# Mutating an antibody Fv against a GCN5-related N-acetyltransferase

The target was a GCN5-related N-acetyltransferase from Enterobacterales, possibly a single domain of it.

Target sequence: MSLNENAPENALIRQATIEDVPRILELHFAGLQETNSCSADSSLDADLYQFAQHYQRDDARFVVAVSRQEIIVGMGAVVSVAADHYEIKRMRVASHCRRQGIAQQILDELLTFATRHHPLWDILLDSSQTQTAAHRLYENNGFVCYGEALIGGDIPSYLFRRPGLSSTAQ

Starting Fv, numbered sequentially along each chain: VH: QVQLVQSGAEVKKPGASVKVSCKASGYTFTHHHMNWVRQAPGQGLEWMGNIITAVGMTNYNEKFKNRVTMTRDTSTSTVYMELSSLRSEDTAVYYCARIDNGAFDYWGQGTLVTVSS VL: DIVMTQSPDSLAVSLGERATINCKSSQSLYHYKKEKNLLTWYQQKPGQPPKLLIYWASTRASGVPDRFSGSGSGTDFTLTISSLQAEDVAVYYCQNTASRPLTFGGGTKVEIK

A model of the two together, with the target as the first chain:
């Protein structure tokens, strides 16, 4: 067993294509099942069902992490909101692949995209309060918790903000 | 035009099982979750669970989770609900319903299941 | 589980008068990202499946007459029929769609006085 001594996986981070959507949906719903967060309302997943419309745009980027076995083991996206900020969403790493730097690789790609396109924009996200490793990841990358909300009416979550470069707050 | 067409009425004895079908048309089947709701005679509505048609994953109301099985066939755009170990209190009309925007916007016509000794 | 409590159980209203149905949830139904209350109203006539009237607490579904309106937020919601018509005699249900199980209120039977 090498869970505590794993060398970093050479996961390939690449832009997702339409052909990836079935596996993206599997990873998405598996993660929601894991936290008992699945809604009966399919409209909460509309972006994934209408993938090209939501993510194959100049102001959005959806990436997947592909293992050496050519299996999608992680994903994440960044989208522009109201022409004034970015939102990171759909962050997920398969449970058996966590703690191998994959989430950091995904986040690096998303932050690179966002800062190249609109370096002055804030980047927002939400994360379940139970995901303490995710909170550390975001804090180590310049995100600051600014609030709390109940996702879907019953999932306690933290709200995070990464200020854009024009911010004078450090 | 969205349409949900259910299988016909059934009469069952206690202890048996029933399997109700719901054929969807007029929309992309895998883009909407399908829900099942029942209504005992003269009573209110009771949510039984759902199936995520894109991947086949289910979420059941705790009340039914040991007796209900929901499945789907994407090639025929059909969902199925099977309820086992039937009791007289399972006598009800069973509905399939599509959800969108937090609303069951289209419902099947209902399937009466009668459980009598 | 979110408990949905409707009042009254039945209501008799004169033709052309206002009918008011209340629904209370045991927990907030507000969804912060959608900025909507995930509360839905249905009308059900005998021998028919329920029909969608109002979603997101206050948005009328397509084809629903203007006399139907929904209001409220958080835990307290109201369905109003501003001028009752003969065809509005039915049972009305509220539903939580914010979290599983997607529980319904007990129903309110509306009759003409």
């Amino acid at each position: 067993m090498s869970l505590n001594e794993n060398a970093p996986e050479n996961a390939l981070i690449r832009q997702a294509t339409i052909e990836d959507v079935p596996r993206i949906l599997e990873l998405h719903f598996a993660g929601l099942q894991e936290t008992n967060s699945c809604s009966a309302d399919s409209s909460l997943d509309a972006d994934l069902y209408q993938f090209a419309q939501h993510y194959q745009r100049d102001d959005a980027r959806f990436v997947v992490a592909v293992s050496r076995q050519e299996i999608i083991v992680g994903m994440g996206a960044v989208v522009s909101v109201a022409a004034d900020h970015y939102e990171i969403k759909r962050m997920r790493v398969a449970s058996h692949c966590r703690r191998q730097g994959i989430a950091q690789q995904i986040l690096d790609e998303l932050l690179t995209f966002a800062t190249r396109h609109h370096p002055l924009w804030d980047i927002l996200l939400d994360s379940s309060q139970t995901q303490t490793a995710a909170h550390r990841l975001y804090e180590n990358n310049g995100f600051v918790c600014y609030g709390e909300a109940l996702i879907g009416g019953d999932i306690p979550s933290y709200l995070f903000r990464r200020p854009g470069l024009s911010s004078t707050a450090q | 035009q969205v349409q949900l067409v259910q299988s016909g009425a059934e009469v069952k004895k206690p202890g048996a099982s029933v399997k109700v079908s719901c054929k969807a048309s007029g929309y992309t089947f895998t883009h909407h979750h399908m829900n099942w709701v029942r209504q005992a005679p003269g009573q209110g509505l009771e949510w039984m669970g759902n199936i995520i048609t894109a991947v086949g994953m289910t979420n059941y109301n705790e009340k039914f989770k040991n007796r209900v099985t929901m499945t789907r066939d994407t090639s025929t755009s059909t969902v199925y609900m099977e309820l086992s170990s039937l009791r007289s209190e399972d006598t009800a009309v069973y509905y399939c319903a599509r959800i969108d925007n937090g609303a069951f916007d289209y419902w099947g016509q209902g399937t009466l299941v009668t459980v009598s000794s | 589980d979110i408990v949905m409590t409707q009042s009254p159980d039945s209501l008799a209203v004169s033709l052309g008068e206002r009918a008011t149905i209340n629904c209370k949830s045991s927990q907030s139904l507000y969804h912060y990202k959608k900025e909507k209350n995930l509360l839905t109203w249905y009308q059900q006539k005998p021998g028919q499946p329920p029909k969608l009237l109002i979603y997101w607490a206050s948005t009328r579904a397509s084809g629903v007459p203007d006399r139907f309106s929904g209001s409220g937020s958080g835990t307290d919601f109201t369905l109003t029929i501003s001028s009752l018509q003969a065809e509005d005699v039915a049972v009305y249900y509220c539903q939580n769609t914010a979290s599983r199980p997607l529980t319904f209120g007990g129903g309110t039977k509306v009759e003409i006085k």

All structures and binding outcomes were predicted from modeled complexes, and none was measured.

## Round 1: light Tyr32Phe and Lys34Tyr

Light Tyr32Phe with Lys34Tyr was predicted to bind more weakly, so the starting sequence remained the parent. Both sites lay in CDR-L1, where Tyr32 had rested against target Ala149, Ile151 and Leu159, and Lys34 against target Leu44. The mutant could not be placed reliably, leaving it unclear whether the lost hydroxyl or the lost charge mattered.

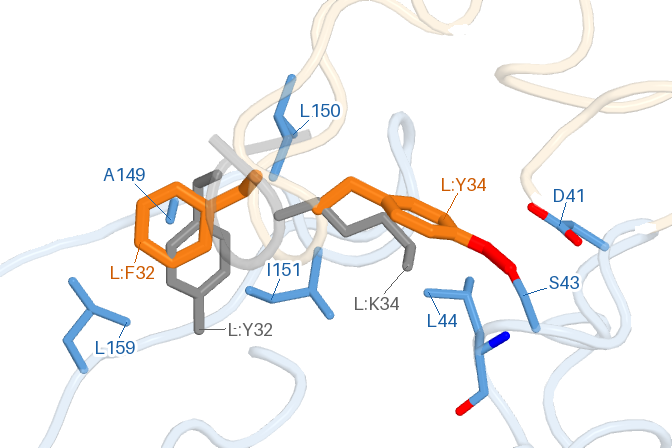
Light Tyr32Phe and Lys34Tyr near target Leu44, Ala149, Ile151 and Leu159, with old side chains gray, new ones orange and target residues blue. Here and below, any dashes link polar atoms that lie close in one sampled model; the text goes by what most predictions agree on, which may be fewer bonds.

## Round 2: heavy Asn50Ser and light Arg100Lys

Heavy Asn50Ser with light Arg100Lys was predicted to bind far more tightly and became the parent sequence. In CDR-H2, serine only grazed target Ala40, where asparagine had packed. In CDR-L3, lysine kept arginine's hydrogen bond to the target Cys38 backbone but lost those to target Asn36. Reduced contact did not explain the gain, though smaller side chains may have fitted this target loop more easily.

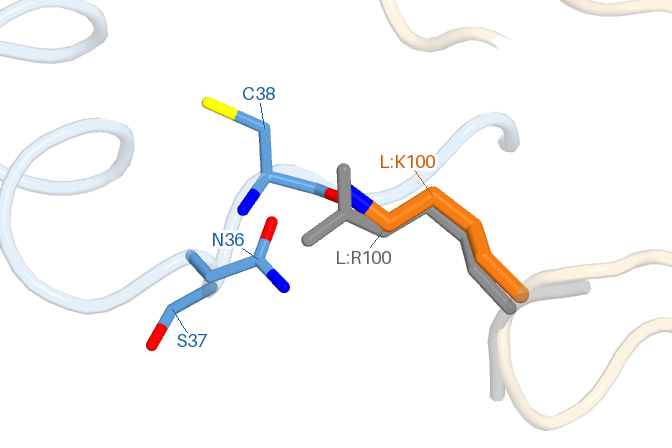
Light Arg100Lys beside target Asn36, Ser37 and Cys38.

## Round 3: heavy Asp100Asn and light Ser99Asp

Heavy Asp100Asn plus light Ser99Asp was predicted to be severely damaging and gave no dependable model. Heavy Asp100, in CDR-H3, had brushed target Asp41 and Ser43, while light Ser99 lay beside target Asp154. A new carboxylate there may have been repelled.

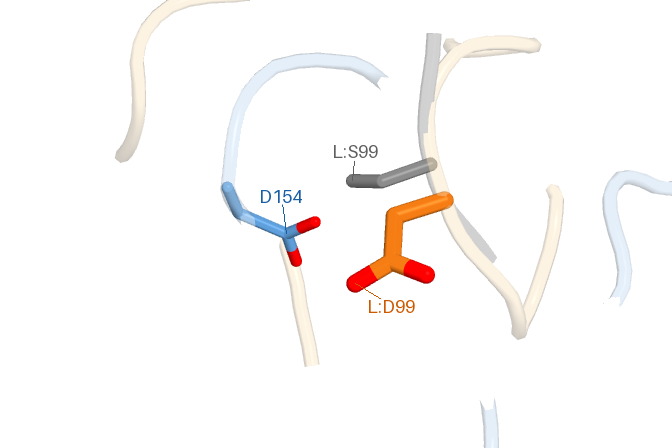
Light Ser99Asp beside target Asp154.

## Round 4: heavy His31Ile and Val55Glu

With heavy His31Ile and Val55Glu, predicted binding was much weaker and the docking uncertain. His31, in CDR-H1, had leaned on target Tyr49, and Val55, in CDR-H2, on target Leu25, Glu26 and Phe29. Glutamate plausibly suited neither the hydrophobic surface of that helix nor its charge.

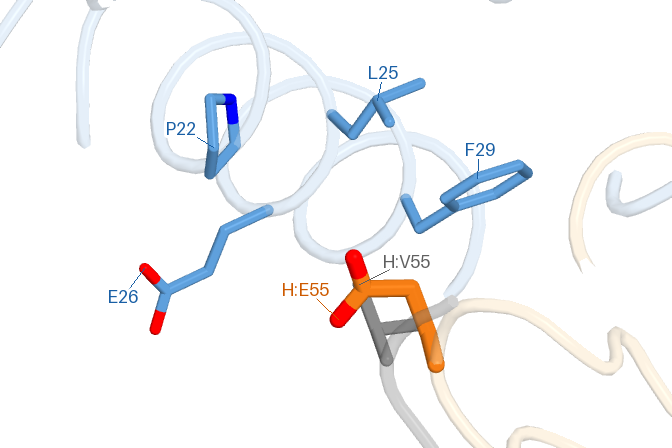
Heavy Val55Glu near target Leu25, Glu26 and Phe29.

## Round 5: heavy Gly102Asn and light Lys33Leu

Heavy Gly102Asn and light Lys33Leu together were predicted to bind far more weakly, with no reliable placement. Lys33 had formed salt bridges with target Glu87 and Asp126, which leucine could not replace. Gly102 had hydrogen-bonded through its backbone to target Asp41, where a side chain may have caused crowding.

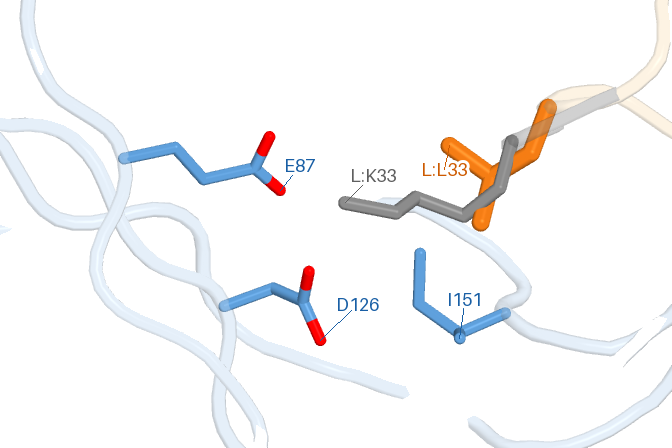
Light Lys33Leu near target Glu87, Asp126 and Ile151.

## Round 6: heavy Asp100Glu and Asn101Ser

Heavy Asp100Glu with Asn101Ser was predicted to be damaging. Glu100 lost aspartate's faint contact with target Asp41 and Ser43, and Ser101 merely grazed them, without asparagine's backbone hydrogen bond to target Asp41. Even these conservative mutations may have shifted CDR-H3.

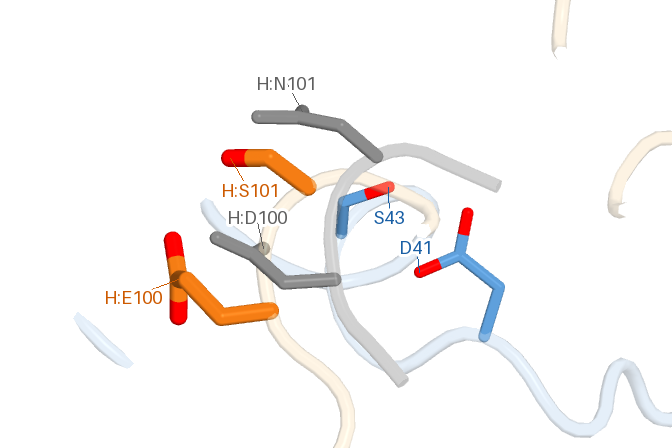
Heavy Asp100Glu and Asn101Ser near target Asp41 and Ser43.

## Round 7: heavy Ser50Ile and Ile99Asn

Heavy Ser50Ile and Ile99Asn were predicted to weaken binding sharply, leaving the complex poorly defined. Ile99 had packed against target Ala40 and Asp41, with a backbone hydrogen bond to target Ser42. The pair removed that hydrophobic side chain and added bulk at heavy position 50, also beside target Ala40; either could have been costly.

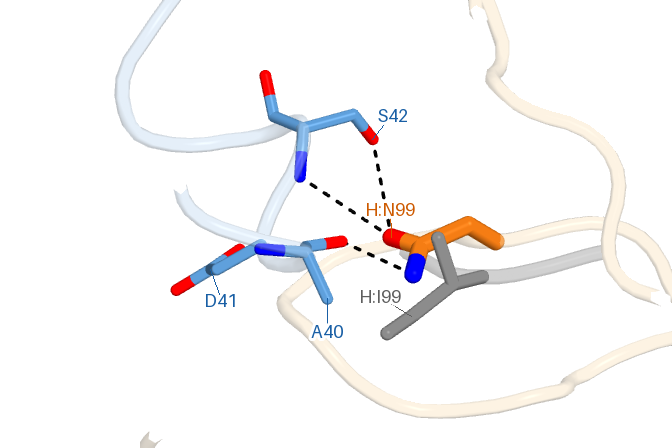
Heavy Ile99Asn beside target Ala40, Asp41 and Ser42.

## Round 8: light Ser28Asn and Tyr32Trp

Light Ser28Asn with Tyr32Trp was predicted to bind more weakly. Neither residue at position 28 touched the target consistently. Tryptophan retained target Ala149 and Ile151 but lost Leu159, suggesting that it fitted these strands less well than tyrosine.

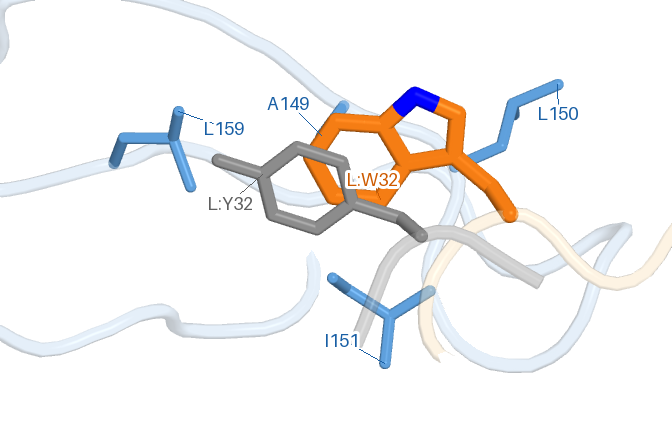
Light Tyr32Trp near target Ala149, Ile151 and Leu159.

## Round 9: heavy Thr30Ala and Val55Tyr

For heavy Thr30Ala with Val55Tyr, the prediction was much weaker binding and no settled orientation. Thr30 had only skimmed target Tyr49, whereas Val55 had sat against target Leu25, Glu26 and Phe29. An aromatic ring may have been too large there.

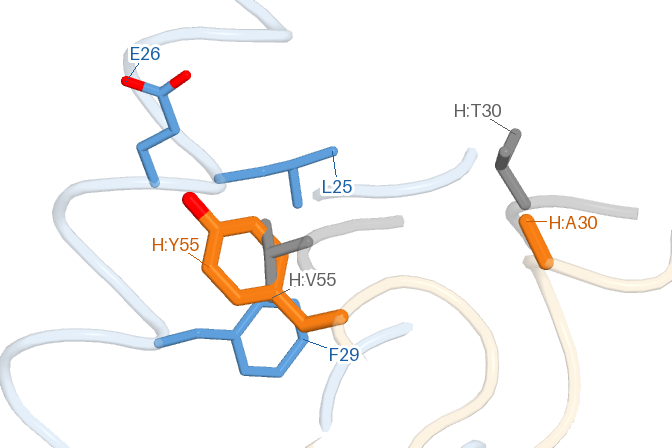
Heavy Thr30Ala and Val55Tyr, with target Leu25, Glu26 and Phe29.

## Round 10: heavy Ser50Asp and light Ser99Asp

Heavy Ser50Asp plus light Ser99Asp was predicted to be highly damaging and could not be docked with confidence. Carboxylates replaced serines beside target Ala40 and Asp154, respectively. As in round 3, repulsion from target Asp154 was plausible but was not tested alone.

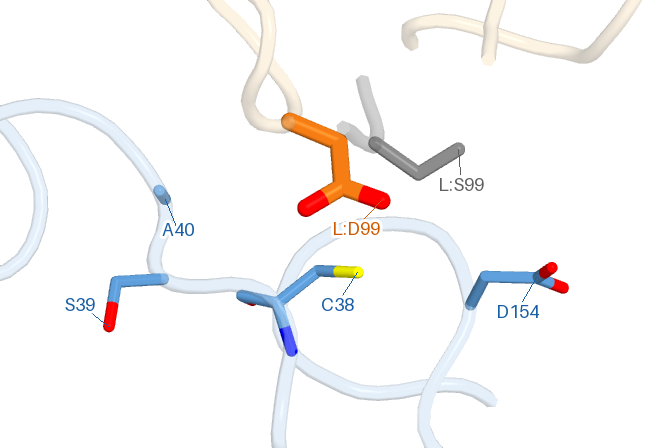
Light Ser99Asp, with target Asp154 and Cys38 to Ala40.

## Round 11: heavy Val55Tyr and light Tyr32Ile

Heavy Val55Tyr with light Tyr32Ile was predicted to bind far more weakly, again without a trustworthy model. The pair altered two hydrophobic contacts, around target Phe29 and Ile151. The repeated loss with Val55Tyr supported a preference for compact valine against the helix.

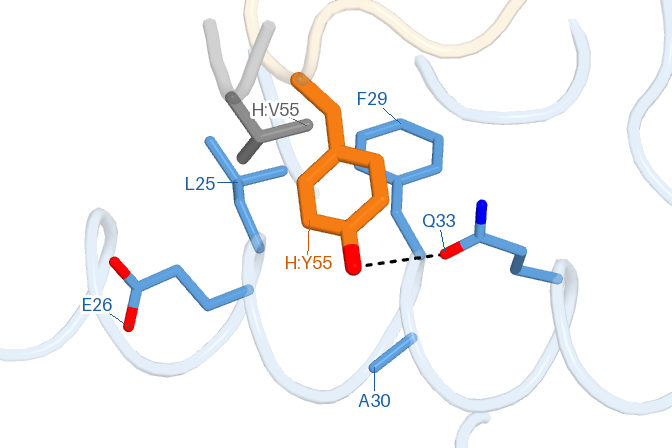
Heavy Val55Tyr near target Leu25, Glu26 and Phe29.

## Round 12: heavy Thr30Val and Met57Tyr

Heavy Thr30Val with Met57Tyr was predicted to be advantageous, and both mutations entered the parent sequence. Val30, like threonine, only skimmed target Tyr49. In CDR-H2, Tyr57 kept methionine's contacts with target Phe29 and Gln33 and added Ala30, so its flat ring may have covered the helix better. Elsewhere, heavy His33 gained a backbone hydrogen bond to target Ser42, while heavy Val55 lost target Leu25.

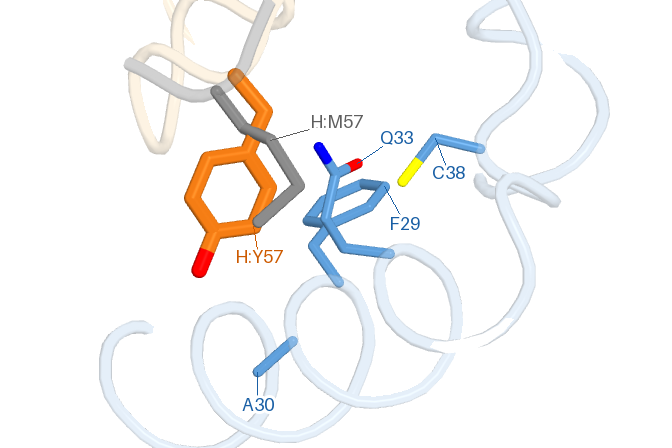
Heavy Met57Tyr near target Phe29, Ala30 and Gln33.

## Round 13: heavy His33Gln and Ser50Trp

Heavy His33Gln and Ser50Trp were predicted to bind far more weakly. His33, in CDR-H1, had hydrogen-bonded to target Ser39, Ala40, Ser42 and Tyr49; glutamine only brushed target Phe29, Ser39 and Asp45. Trp50 spread across target Cys38 to Ala40, but this and new contacts elsewhere apparently could not offset the lost network.

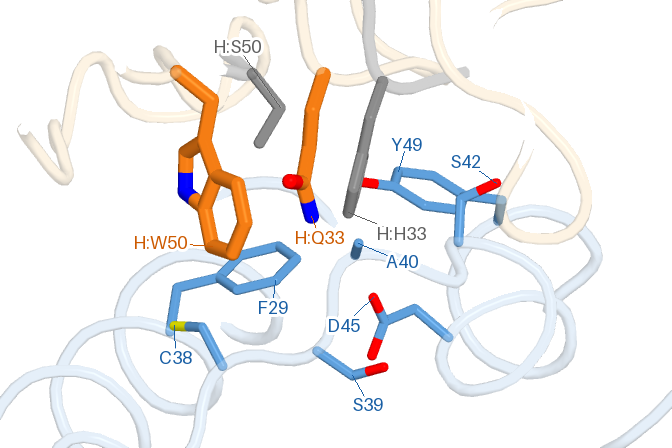
Heavy His33Gln and Ser50Trp near target Cys38, Ser39, Ala40, Ser42 and Tyr49.

## Round 14: heavy Ser50Gln and light Lys100His

Heavy Ser50Gln with light Lys100His was predicted to be very damaging, and its placement was uncertain. Glutamine added bulk beside target Ala40, while histidine may have lacked lysine's reach to the target Cys38 backbone.

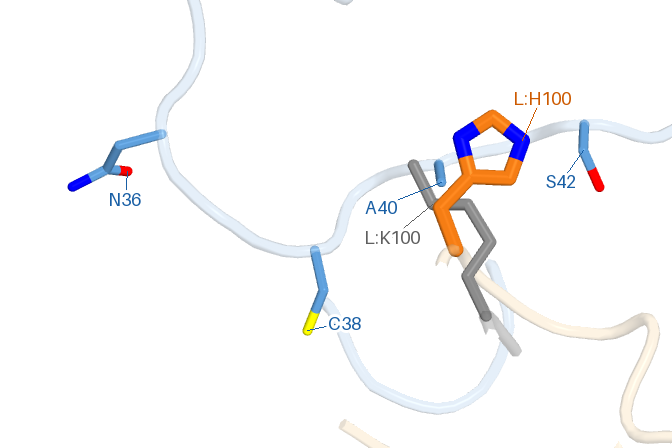
Light Lys100His near target Asn36, Cys38 and Ala40.

## Round 15: heavy His31Gln and His32Tyr

Heavy His31Gln with His32Tyr was predicted to bind more tightly, and the pair was carried forward. Gln31 preserved the packing against target Tyr49 and added a hydrogen bond to its backbone. Tyr32, like histidine, only grazed target Ser42. The new bond was a plausible source of the gain, although neither mutation was tried alone.

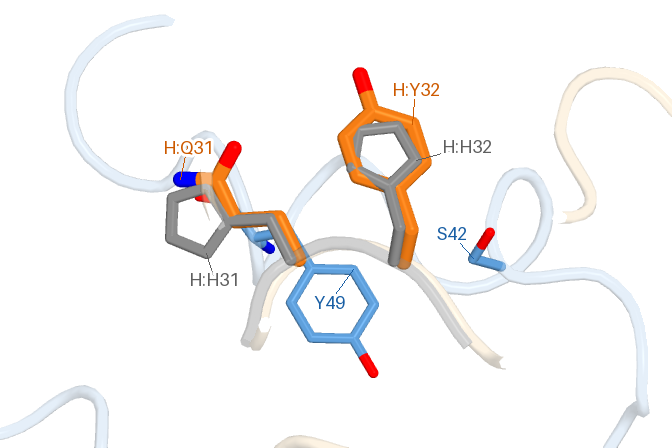
Heavy His31Gln and His32Tyr near target Ser42 and Tyr49.

## Round 16: light Tyr32Ile and Lys100Arg

Light Tyr32Ile with Lys100Arg was predicted to bind more weakly. Arginine kept the hydrogen bonds that lysine now made to the target Asn36 and Cys38 backbones. Isoleucine, however, only brushed target Ala149 and Leu150, giving up tyrosine's packing on target Ala149, Ile151 and Leu159. That seemed the likelier cause.

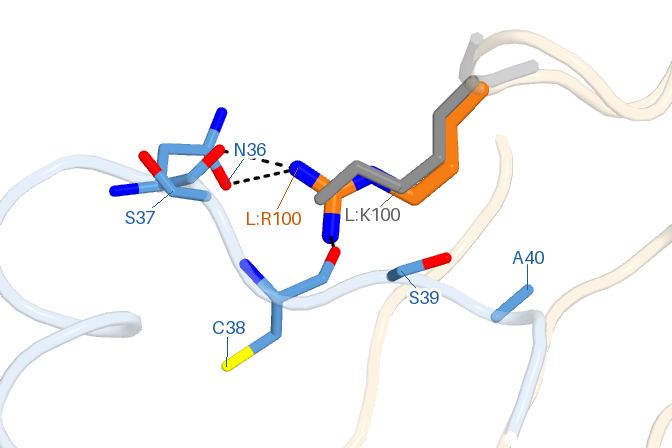
Light Lys100Arg beside target Asn36 to Ala40.

## Round 17: light Lys34Arg and Ser99Thr

Light Lys34Arg with Ser99Thr was predicted to be tolerated, with binding essentially unchanged, and the parent sequence was retained. Arg34 kept target Leu44 and added a salt bridge to target Asp41 and a hydrogen bond to target Ser43. Thr99 touched target Gly153 as well as Asp154. These extra contacts brought no predicted benefit.

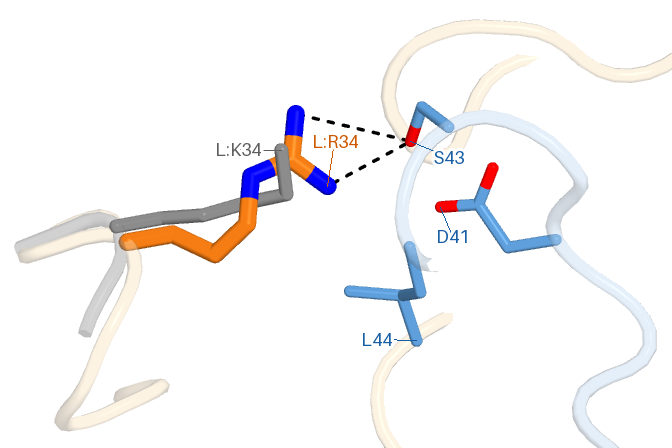
Light Lys34Arg near target Asp41, Ser43 and Leu44.

## The final design

The best design, from round 15, carried heavy Thr30Val, His31Gln, His32Tyr, Asn50Ser and Met57Tyr, and light Arg100Lys. It was predicted to bind far more tightly than the starting Fv, with moderate confidence in the modeled interface.

Final sequence: VH: QVQLVQSGAEVKKPGASVKVSCKASGYTFVQYHMNWVRQAPGQGLEWMGSIITAVGYTNYNEKFKNRVTMTRDTSTSTVYMELSSLRSEDTAVYYCARIDNGAFDYWGQGTLVTVSS VL: DIVMTQSPDSLAVSLGERATINCKSSQSLYHYKKEKNLLTWYQQKPGQPPKLLIYWASTRASGVPDRFSGSGSGTDFTLTISSLQAEDVAVYYCQNTASKPLTFGGGTKVEIK

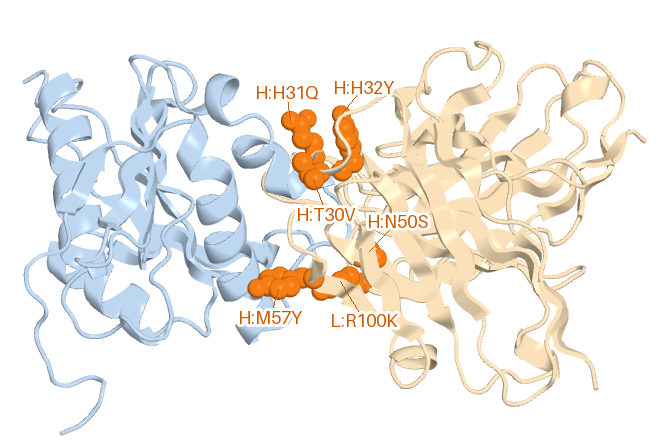
The final complex, with the target pale blue, the binder pale orange and mutated side chains as orange spheres.

## What the predictions favored

Because mutations came in pairs, each positional preference was an inference. Around target Asn36 to Ser43, the predictions favored hydrogen bonding from heavy His33, light Lys100 and the CDR-H3 backbone, with hydrophobic heavy Ile99 and small heavy Ser50 beside target Ala40. The target helix around Phe29 suited compact heavy Val55 and aromatic heavy Tyr57, while target Tyr49 suited polar heavy Gln31. On the target strands, light Tyr32 covered Ala149, Ile151 and Leu159, and positively charged light Lys33 paired with Glu87 and Asp126.

The predictions disfavored larger residues at heavy 50 and 55, acidic residues facing target Glu26 or Asp154, changes to heavy 99 through 102, and replacement of heavy His33, light Tyr32 or light Lys33.